The binder covers a patch of strands and an adjoining loop on a cell wall hydrolase from Bdellovibrio, where nonpolar side chains lie among polar and charged ones.

Target sequence: MNRKVLFIILLLTSFAQAQESSVYTCRFENDPHGFSSVRMKKYFDEQANMELGKVDLIQNFMVVESTATKVYQIPLLDNQSFVQLWNSANLRVDAQLLYSQGSKEFRANYVKNSEKQKLICVELRN

Starting design, a helical minibinder of 79 residues: SLAIAALKALILFRIVKKEKQGKATEKDKELLNKILASLSEKGRKRYKILYNAVQKKDEEELKQAEELLREVYEEAKAQ

Structure prediction before any mutation:
């Protein structure tokens, strides 16, 4: 294989292996001391042809629970806002990504064991 | 306004869901067309994403999504 073809193949495989992902960090609205937080990662899985997610519950700097989810997104008709549903058998996160004027902070509901807890989230990206 | 954007999405979502279930009325279709006529080009593109999302979701996912859209509308309306 000549070096130019190998270089092109390496560039293409590197480019094709990069997955766009979104990482969100959340605090619980009723936890003013910040002992617990939630980290959520969303990515598109080409084999499943769907968005998948991972939801980590963090307490005292440790991941105490990690849940794999499906992620569904429905756009609103304002060119920028949408809702997201992160679903698994034992955890649901209902997120309201209501962006106005460039804000990346959004609200969500953390639903587990029929208990609903409110989250305030921000995207961890430049 | 966010309330109007949420209301349009909720109404379109409900109508598209009814279409999938074979329950859409002529009034539903008329309202759908009126809302679509009011959308910008980008708004119509987002409607297509909403339409495809409804086609791909099961009944429980559709119920949860509709409920979340309704909550967004109600909160936005109250402000």
């Amino acid at each position: 294989m000549n070096r130019k073809v190998l270089f092109i193949i390496l560039l293409l495989t590197s480019f094709a292996q990069a997955q766009e992902s979104s990482v969100y960090t959340c605090r619980f609205e009723n936890d003013p001391h910040g002992f617990s937080s939630v980290r959520m990662k969303k990515y598109f899985d080409e084999q499943a042809n769907m968005e998948l997610g991972k939801v980590d519950l963090i307490q005292n700097f440790m991941v105490v629970e990690s849940t794999a989810t499906k992620v569904y997104q429905i756009p609103l008709l304002d060119n920028q806002s949408f809702v997201q549903l992160w679903n698994s058998a034992n955890l649901r996160v209902d997120a309201q990504l209501l962006y106005s004027q460039g804000s990346k902070e959004f609200r969500a509901n953390y639903v587990k064991n029929s208990e609903k807890q409110k989250l305030i989230c921000v995207e961890l990206r430049n | 306004s966010l309330a109007i954007a949420a209301l349009k999405a909720l109404i379109l979502f409900r109508i598209v869901k009814k279409e999938k279930q074979g329950k859409a009325t002529e009034k539903d279709k008329e309202l759908l067309n009126k809302i679509l006529a009011s959308l910008s080009e980008k708004g119509r593109k987002r409607y297509k994403i909403l339409y495809n999302a409804v086609q791909k979701k099961d009944e429980e996912e559709l119920k949860q999504a509709e409920e979340l859209l309704r909550e967004v509308y109600e909160e936005a309306k109250a402000q």

The target's strands present Ile74, Pro75, Val83 and Leu85, and its loop offers Leu76 and Leu77. All structures and binding outcomes here are computed, and none is measured. Each mutant is made from the incumbent, the best design so far, and compared with it. Replacements are always in the binder.

## Mutant 1

What follows from alanine 6 to valine with valine 72 to tryptophan? In helix 1, Ala6 grazes target Leu76, while Val72 in helix 4 rests against target Gln96 and Leu98.

Result: The pair is expected to hurt badly, and the incumbent stays. No reliable bound arrangement emerges, perhaps because tryptophan needs too much room.

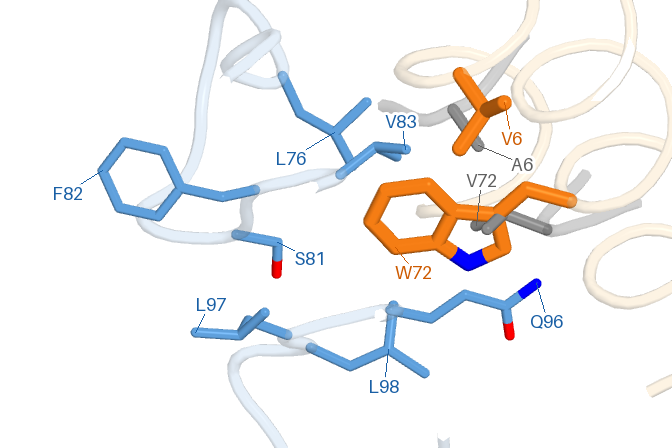
Valine 72 to tryptophan and alanine 6 to valine, with old side chains gray, new ones orange, and target residues, including Leu76, Gln96 and Leu98, blue. Only one of the repeated predictions is pictured each time, with dashes for its possible hydrogen bonds; the text counts only contacts that most of the models share.

## Mutant 2

How does lysine 57 to glutamate fare with valine 72 to leucine? Lys57, in a binder loop, lies against target Tyr72, and binder Val72 meets target Gln96 and Leu98.

Result: This is expected to be a much weaker binder, with no dependable placement on the target. Either the charge reversal or the longer leucine could be responsible.

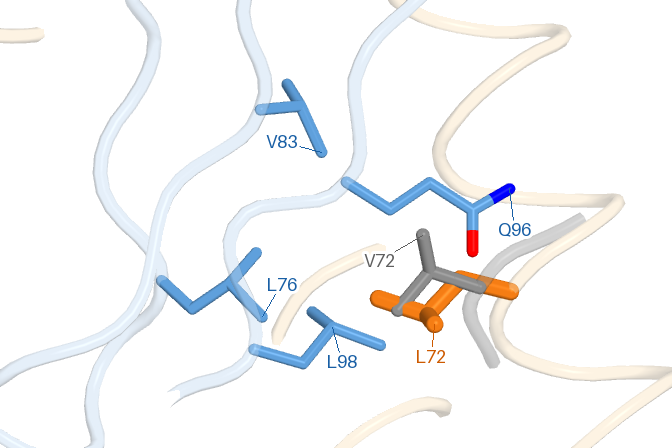
Valine 72 to leucine, overlaid on the earlier pose beside target Leu76, Val83, Gln96 and Leu98.

## Mutant 3

What about tyrosine 47 to tryptophan and glutamate 71 to threonine? Tyr47 in helix 3 brushes target Leu77, and Glu71 in helix 4 skims target Gln96, Asn109 and Lys116.

Result: These replacements are expected to hurt greatly, leaving the binder's position uncertain. The faint original contacts do not explain the loss.

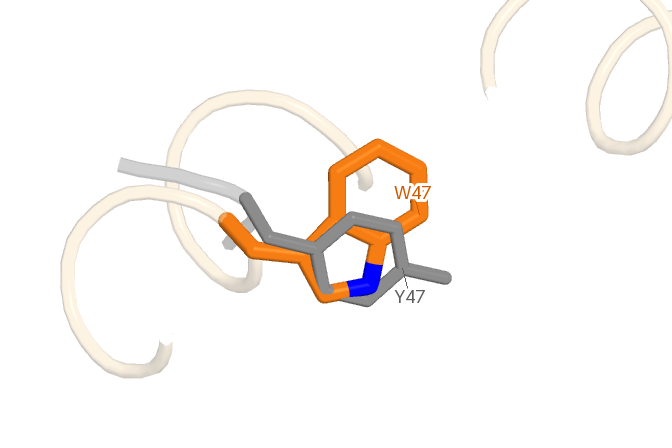
Tyrosine 47 to tryptophan, overlaid on the earlier pose, with no target residue near enough to draw.

## Mutant 4

What happens with lysine 8 to leucine and lysine 42 to glutamine? Lys8 in helix 1 leans on target Leu77. Lys42 in helix 3 touches target Asn79 and hydrogen-bonds to its backbone.

Result: A far weaker binder is expected, and no convincing complex forms in the model. Removing two positive charges near the loop bearing target Asp78 may contribute.

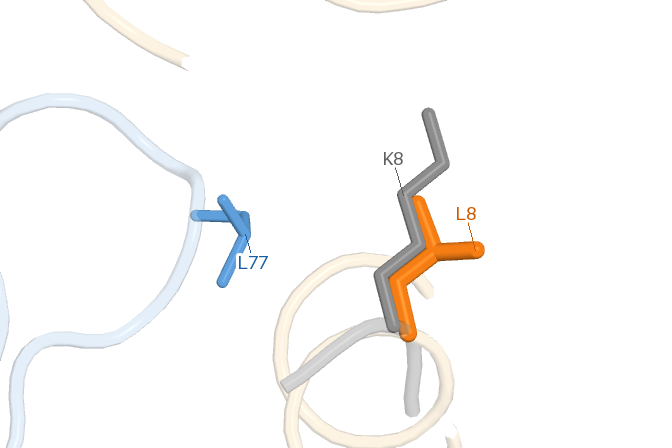
Lysine 8 to leucine, superimposed on the earlier pose beside target Leu77.

## Mutant 5

How does alanine 6 to valine combine with leucine 69 to phenylalanine? Ala6 just reaches target Leu76, while Leu69 in helix 4 sits on target Ile74 and Val83.

Result: The combination is expected to hurt severely, and its docking is unresolved. These nonpolar sites may lack room for added bulk, though neither replacement is tested alone.

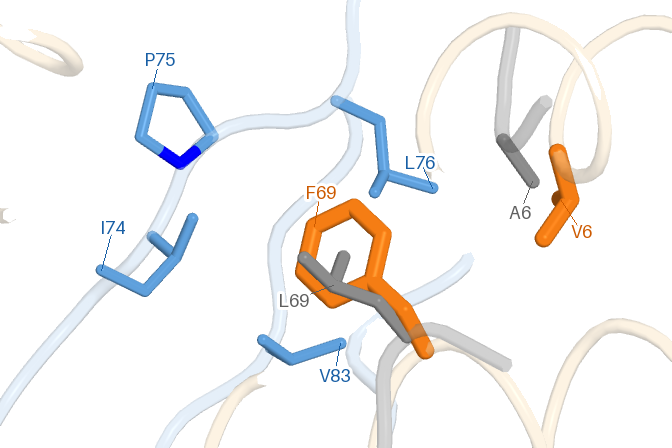
Leucine 69 to phenylalanine and alanine 6 to valine, overlaid on the earlier pose near target Ile74, Leu76 and Val83.

## Mutant 6

What comes of phenylalanine 13 to tryptophan plus valine 72 to methionine? Phe13 in helix 1 contacts target Ile74, and Val72 contacts target Gln96 and Leu98.

Result: The mutant is expected to be a much weaker binder and cannot be placed with confidence. Both side chains grow, so crowding is plausible.

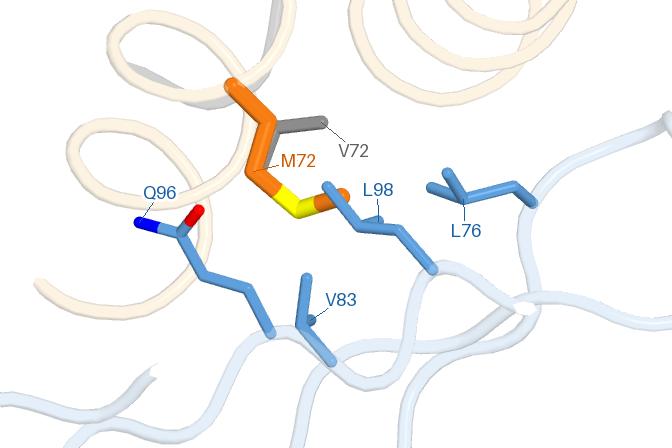
Valine 72 to methionine, superimposed on the earlier pose among target Leu76, Val83, Gln96 and Leu98.

## Mutant 7

What do alanine 5 to arginine and glutamine 64 to glutamate do? Ala5 in helix 1 lies against target Leu77 and Asp78. Gln64 in helix 4 touches target Leu85 and hydrogen-bonds to target Asn87.

Result: Together they are expected to hurt a great deal, with no trustworthy bound structure. Arginine may not fit where alanine approaches the loop, despite the nearby negative charge.

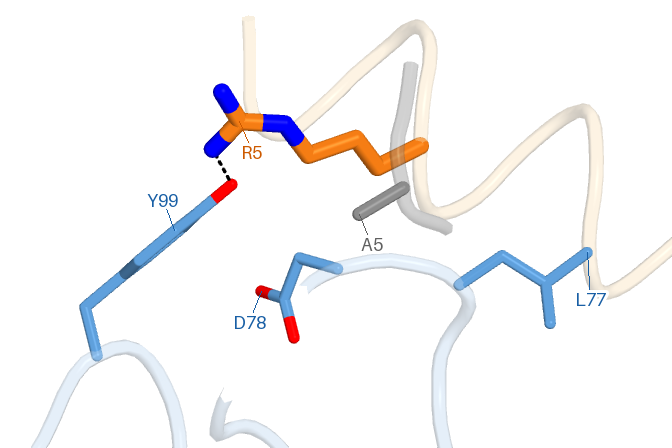
Alanine 5 to arginine beside target Leu77, Asp78 and Tyr99.

## Mutant 8

What about isoleucine 49 to threonine with glutamine 64 to phenylalanine? Ile49 in helix 3 rests on target Pro75, while Gln64 meets target Leu85 and hydrogen-bonds to target Asn87.

Result: This is expected to be a much stronger binder, and it becomes the incumbent. Thr49 still touches target Pro75. Phe64 gives up the hydrogen bond and lies against target Leu85 and Arg92. An aromatic ring suits both leucine and arginine's flat charged group, which may explain the gain, although Thr49 could share the credit.

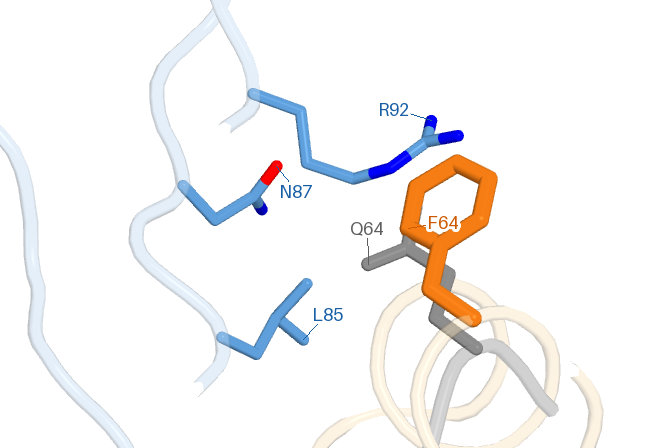
Glutamine 64 to phenylalanine beside target Leu85, Asn87 and Arg92.

## Mutant 9

How do alanine 9 to arginine and glutamate 71 to threonine fare? Ala9 in helix 1 sits against target Leu76, and Glu71 lightly touches target Gln96, Asn109 and Lys116.

Result: They are expected to hurt badly, and the model finds no reliable placement. A long, charged side chain probably fits poorly against the target's leucine.

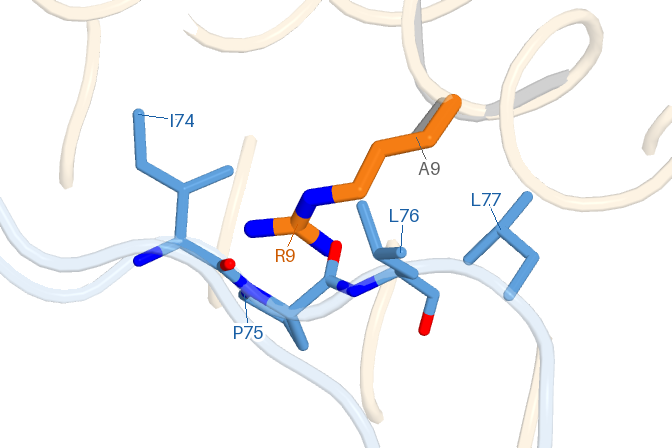
Alanine 9 to arginine, overlaid on the earlier pose near target Ile74, Pro75, Leu76 and Leu77.

## Mutant 10

What follows from phenylalanine 13 to leucine with valine 72 to methionine? Phe13 meets target Ile74, and Val72 lies on target Gln96 and Leu98.

Result: A much weaker binder is expected. Leu13 makes no consistent target contact, and Met72 touches target Leu76 and Val83 in place of valine's partners. The lost contact, the redirected one or both may matter.

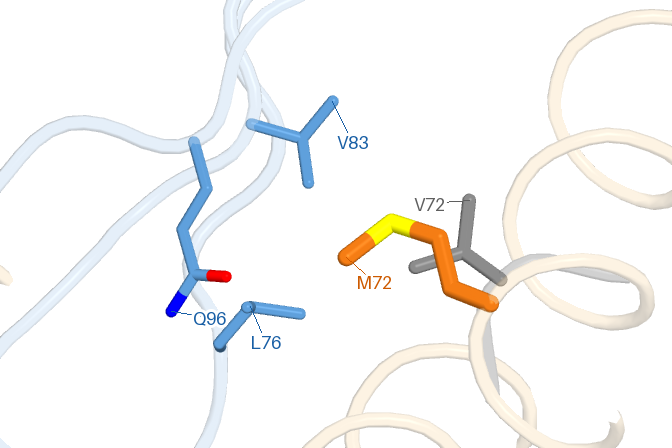
Valine 72 to methionine near target Leu76, Val83 and Gln96, with the old binder overlaid on the new pose.

## Mutant 11

What happens with glycine 43 to glutamate and valine 72 to threonine? Gly43 in helix 3 hardly reaches target Leu77, while Val72 contacts target Gln96 and Leu98.

Result: The pair is expected to help, and both replacements carry forward. Glu43 now rests on target Leu77. Thr72 touches target Val83 and Leu98 and hydrogen-bonds to target Gln96, which also gains a bond from binder Glu75. Threonine offers a hydroxyl at about valine's size, plausibly suiting this partly polar site, but its effect is not isolated.

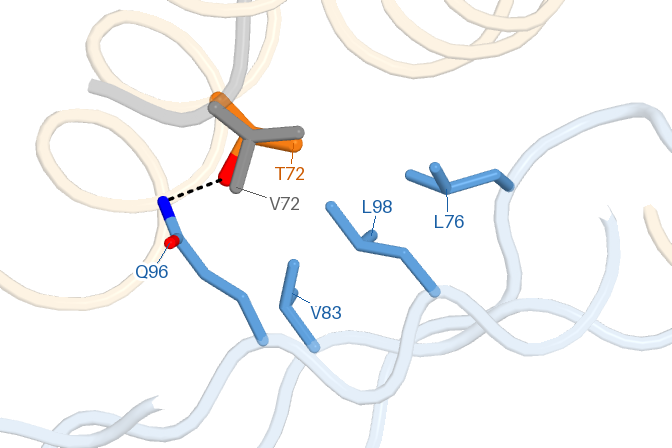
Valine 72 to threonine among target Leu76, Val83, Gln96 and Leu98.

## Mutant 12

What comes of alanine 9 to proline with threonine 72 to isoleucine? Ala9 touches target Leu76. Thr72 meets target Val83 and Leu98 and hydrogen-bonds to target Gln96.

Result: This is expected to be a far weaker binder, with no credible docking. Proline may disrupt helix 1, and isoleucine lacks the hydroxyl for that hydrogen bond.

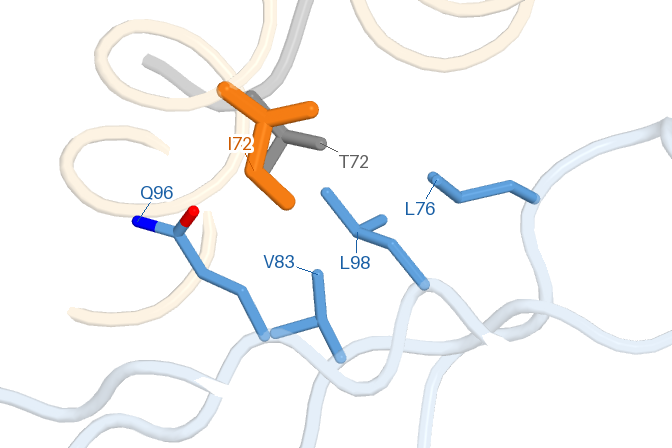
Threonine 72 to isoleucine among target Leu76, Val83, Gln96 and Leu98.

## Mutant 13

What do arginine 46 to lysine and phenylalanine 64 to lysine do? Arg46 in helix 3 lies along target Pro75 and the loop, forming a salt bridge with target Asp78 and hydrogen bonds to the target backbone at Leu76, Asp78, Asn79 and Ser81. Phe64 covers target Leu85 and Arg92.

Result: The replacements are expected to hurt. Lys46 retains target Pro75 and the backbone bonds to target Asp78 and Asn79 but loses the rest, probably because one amine cannot match arginine's branched tip. Lys64 keeps phenylalanine's partners and hydrogen-bonds to target Asn87, yet brings positive charge close to target Arg92.

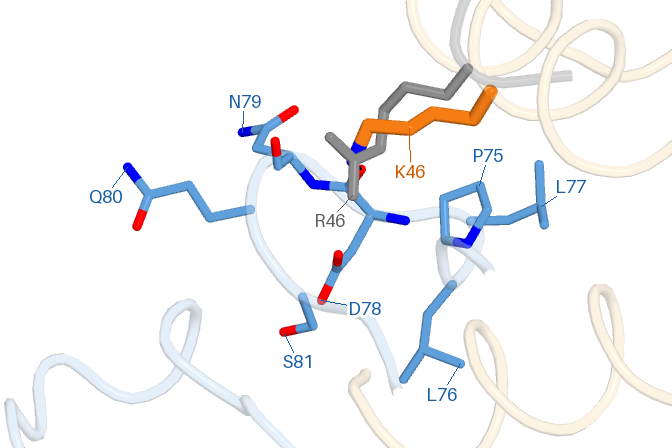
Arginine 46 to lysine along target Pro75 through Ser81.

## Mutant 14

How does threonine 49 to valine combine with alanine 65 to tryptophan? Thr49 sits on target Pro75, and Ala65 in helix 4 grazes target Ile74 and Leu85.

Result: A weaker binder is expected. Val49 keeps its partner, and Trp65 spreads over target Tyr72, Gln73, Ile74, Val83 and Leu85. Other contacts appear too, but binder Leu50, Lys57 and Leu69 lose target Pro75, Tyr72 and Ile74, respectively. The large ring may displace more useful packing than it adds.

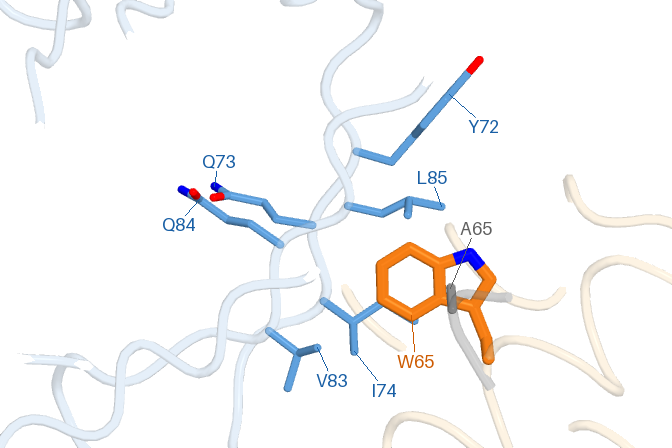
Alanine 65 to tryptophan near target Tyr72, Ile74, Val83 and Leu85.

## Mutant 15

What about glutamate 43 to valine and threonine 72 to leucine? Glu43 leans on target Leu77, while Thr72 touches target Val83 and Leu98 and hydrogen-bonds to target Gln96.

Result: These are expected to hurt greatly, and the binder shifts. Val43 now meets target Asn79, and Leu72 meets target Leu76. Binder Leu2 leaves target Leu98, binder Arg46 leaves target Pro75, and binder Ala5 loses its backbone hydrogen bond to target Leu77. A poorly fitting leucine may unsettle the wider interface.

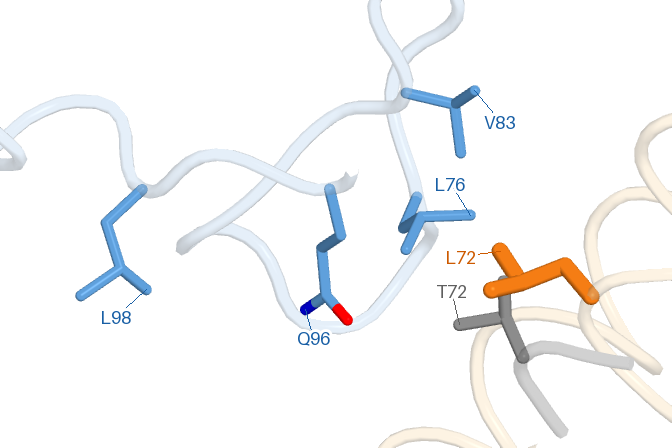
Threonine 72 to leucine among target Leu76, Val83, Gln96 and Leu98.

## Mutant 16

How do leucine 50 to lysine and glutamate 61 to leucine fare? Leu50 in helix 3 covers target Ile74 and Pro75. Glu61 in helix 4 touches target Tyr72 and forms a salt bridge with target Lys70.

Result: The mutant is expected to be a much weaker binder, and its placement is unreliable. Likely costs are a charge against a nonpolar surface and the missing salt bridge.

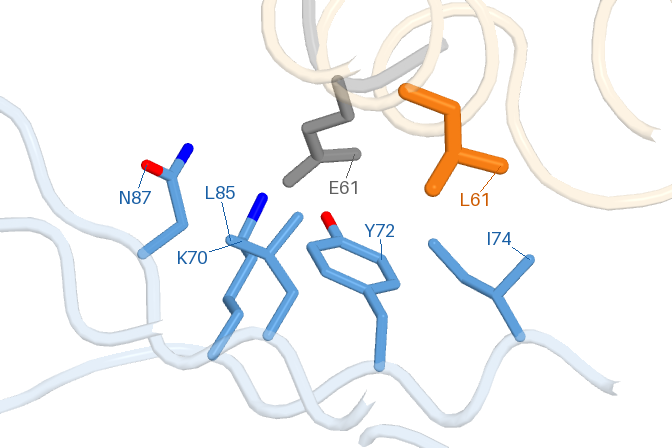
Glutamate 61 to leucine near target Lys70, Tyr72, Leu85 and Asn87.

## Mutant 17

What follows from lysine 57 to methionine? From its binder loop, Lys57 rests against target Tyr72.

Result: The replacement is expected to help and is kept. Met57 touches both target Tyr72 and Ile74, suggesting that a flexible, uncharged chain suits this spot. Binder Lys56 gains hydrogen bonds with target Asn49 and Tyr72, and binder Glu61 reaches target Leu85. Meanwhile, binder Arg46 and Leu50 stop resting on target Asn79 and Pro75, respectively.

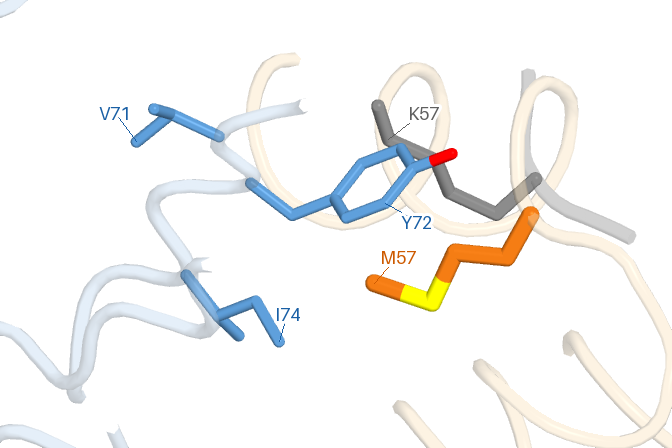
Lysine 57 to methionine beside target Val71, Tyr72 and Ile74.

## What does this target want from a binder?

Mutant 17 is the best design overall and is expected to be a much stronger binder than the start. It carries Glu43, Thr49, Met57, Phe64 and Thr72, and its interface is predicted with confidence.

Final sequence: SLAIAALKALILFRIVKKEKQGKATEKDKELLNKILASLSEKERKRYKTLYNAVQKMDEEELKFAEELLRETYEEAKAQ

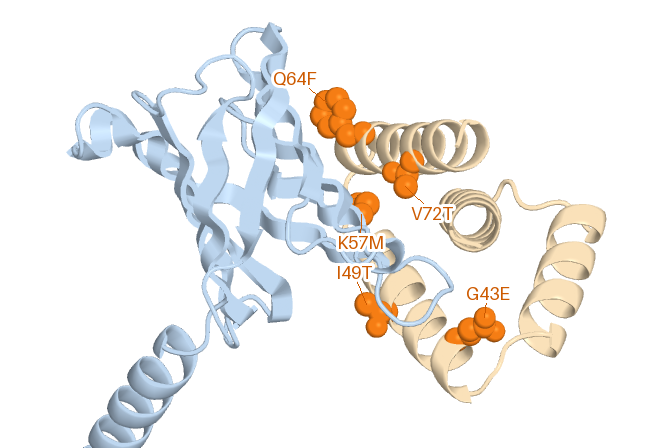
The final complex, with the target pale blue, the binder pale orange, and side chains that differ from the start as orange spheres.

Across the target's strands, the predictions favor nonpolar binder side chains: Leu50 on target Ile74, Met57 on target Tyr72 and Ile74, Phe64 on target Leu85 and Arg92, and Leu68 and Leu69 on target Val83. Around the target's loop, they favor small alanines at binder positions 5 and 9, with Glu43 on target Leu77 and Thr49 on target Pro75. The favored polar links join binder Arg46 to target Asp78 and the loop backbone, binder Glu61 to target Lys70, and a compact binder Thr72 to target Gln96.

The predictions disfavor designs with anything larger than valine or threonine at binder position 72, arginine at 5 or 9, proline at 9, a large ring at 65 or 69, or charge at 50, 57 or 64. Only methionine at 57 is tested alone, so the other preferences are inferred from paired replacements and modelled contacts.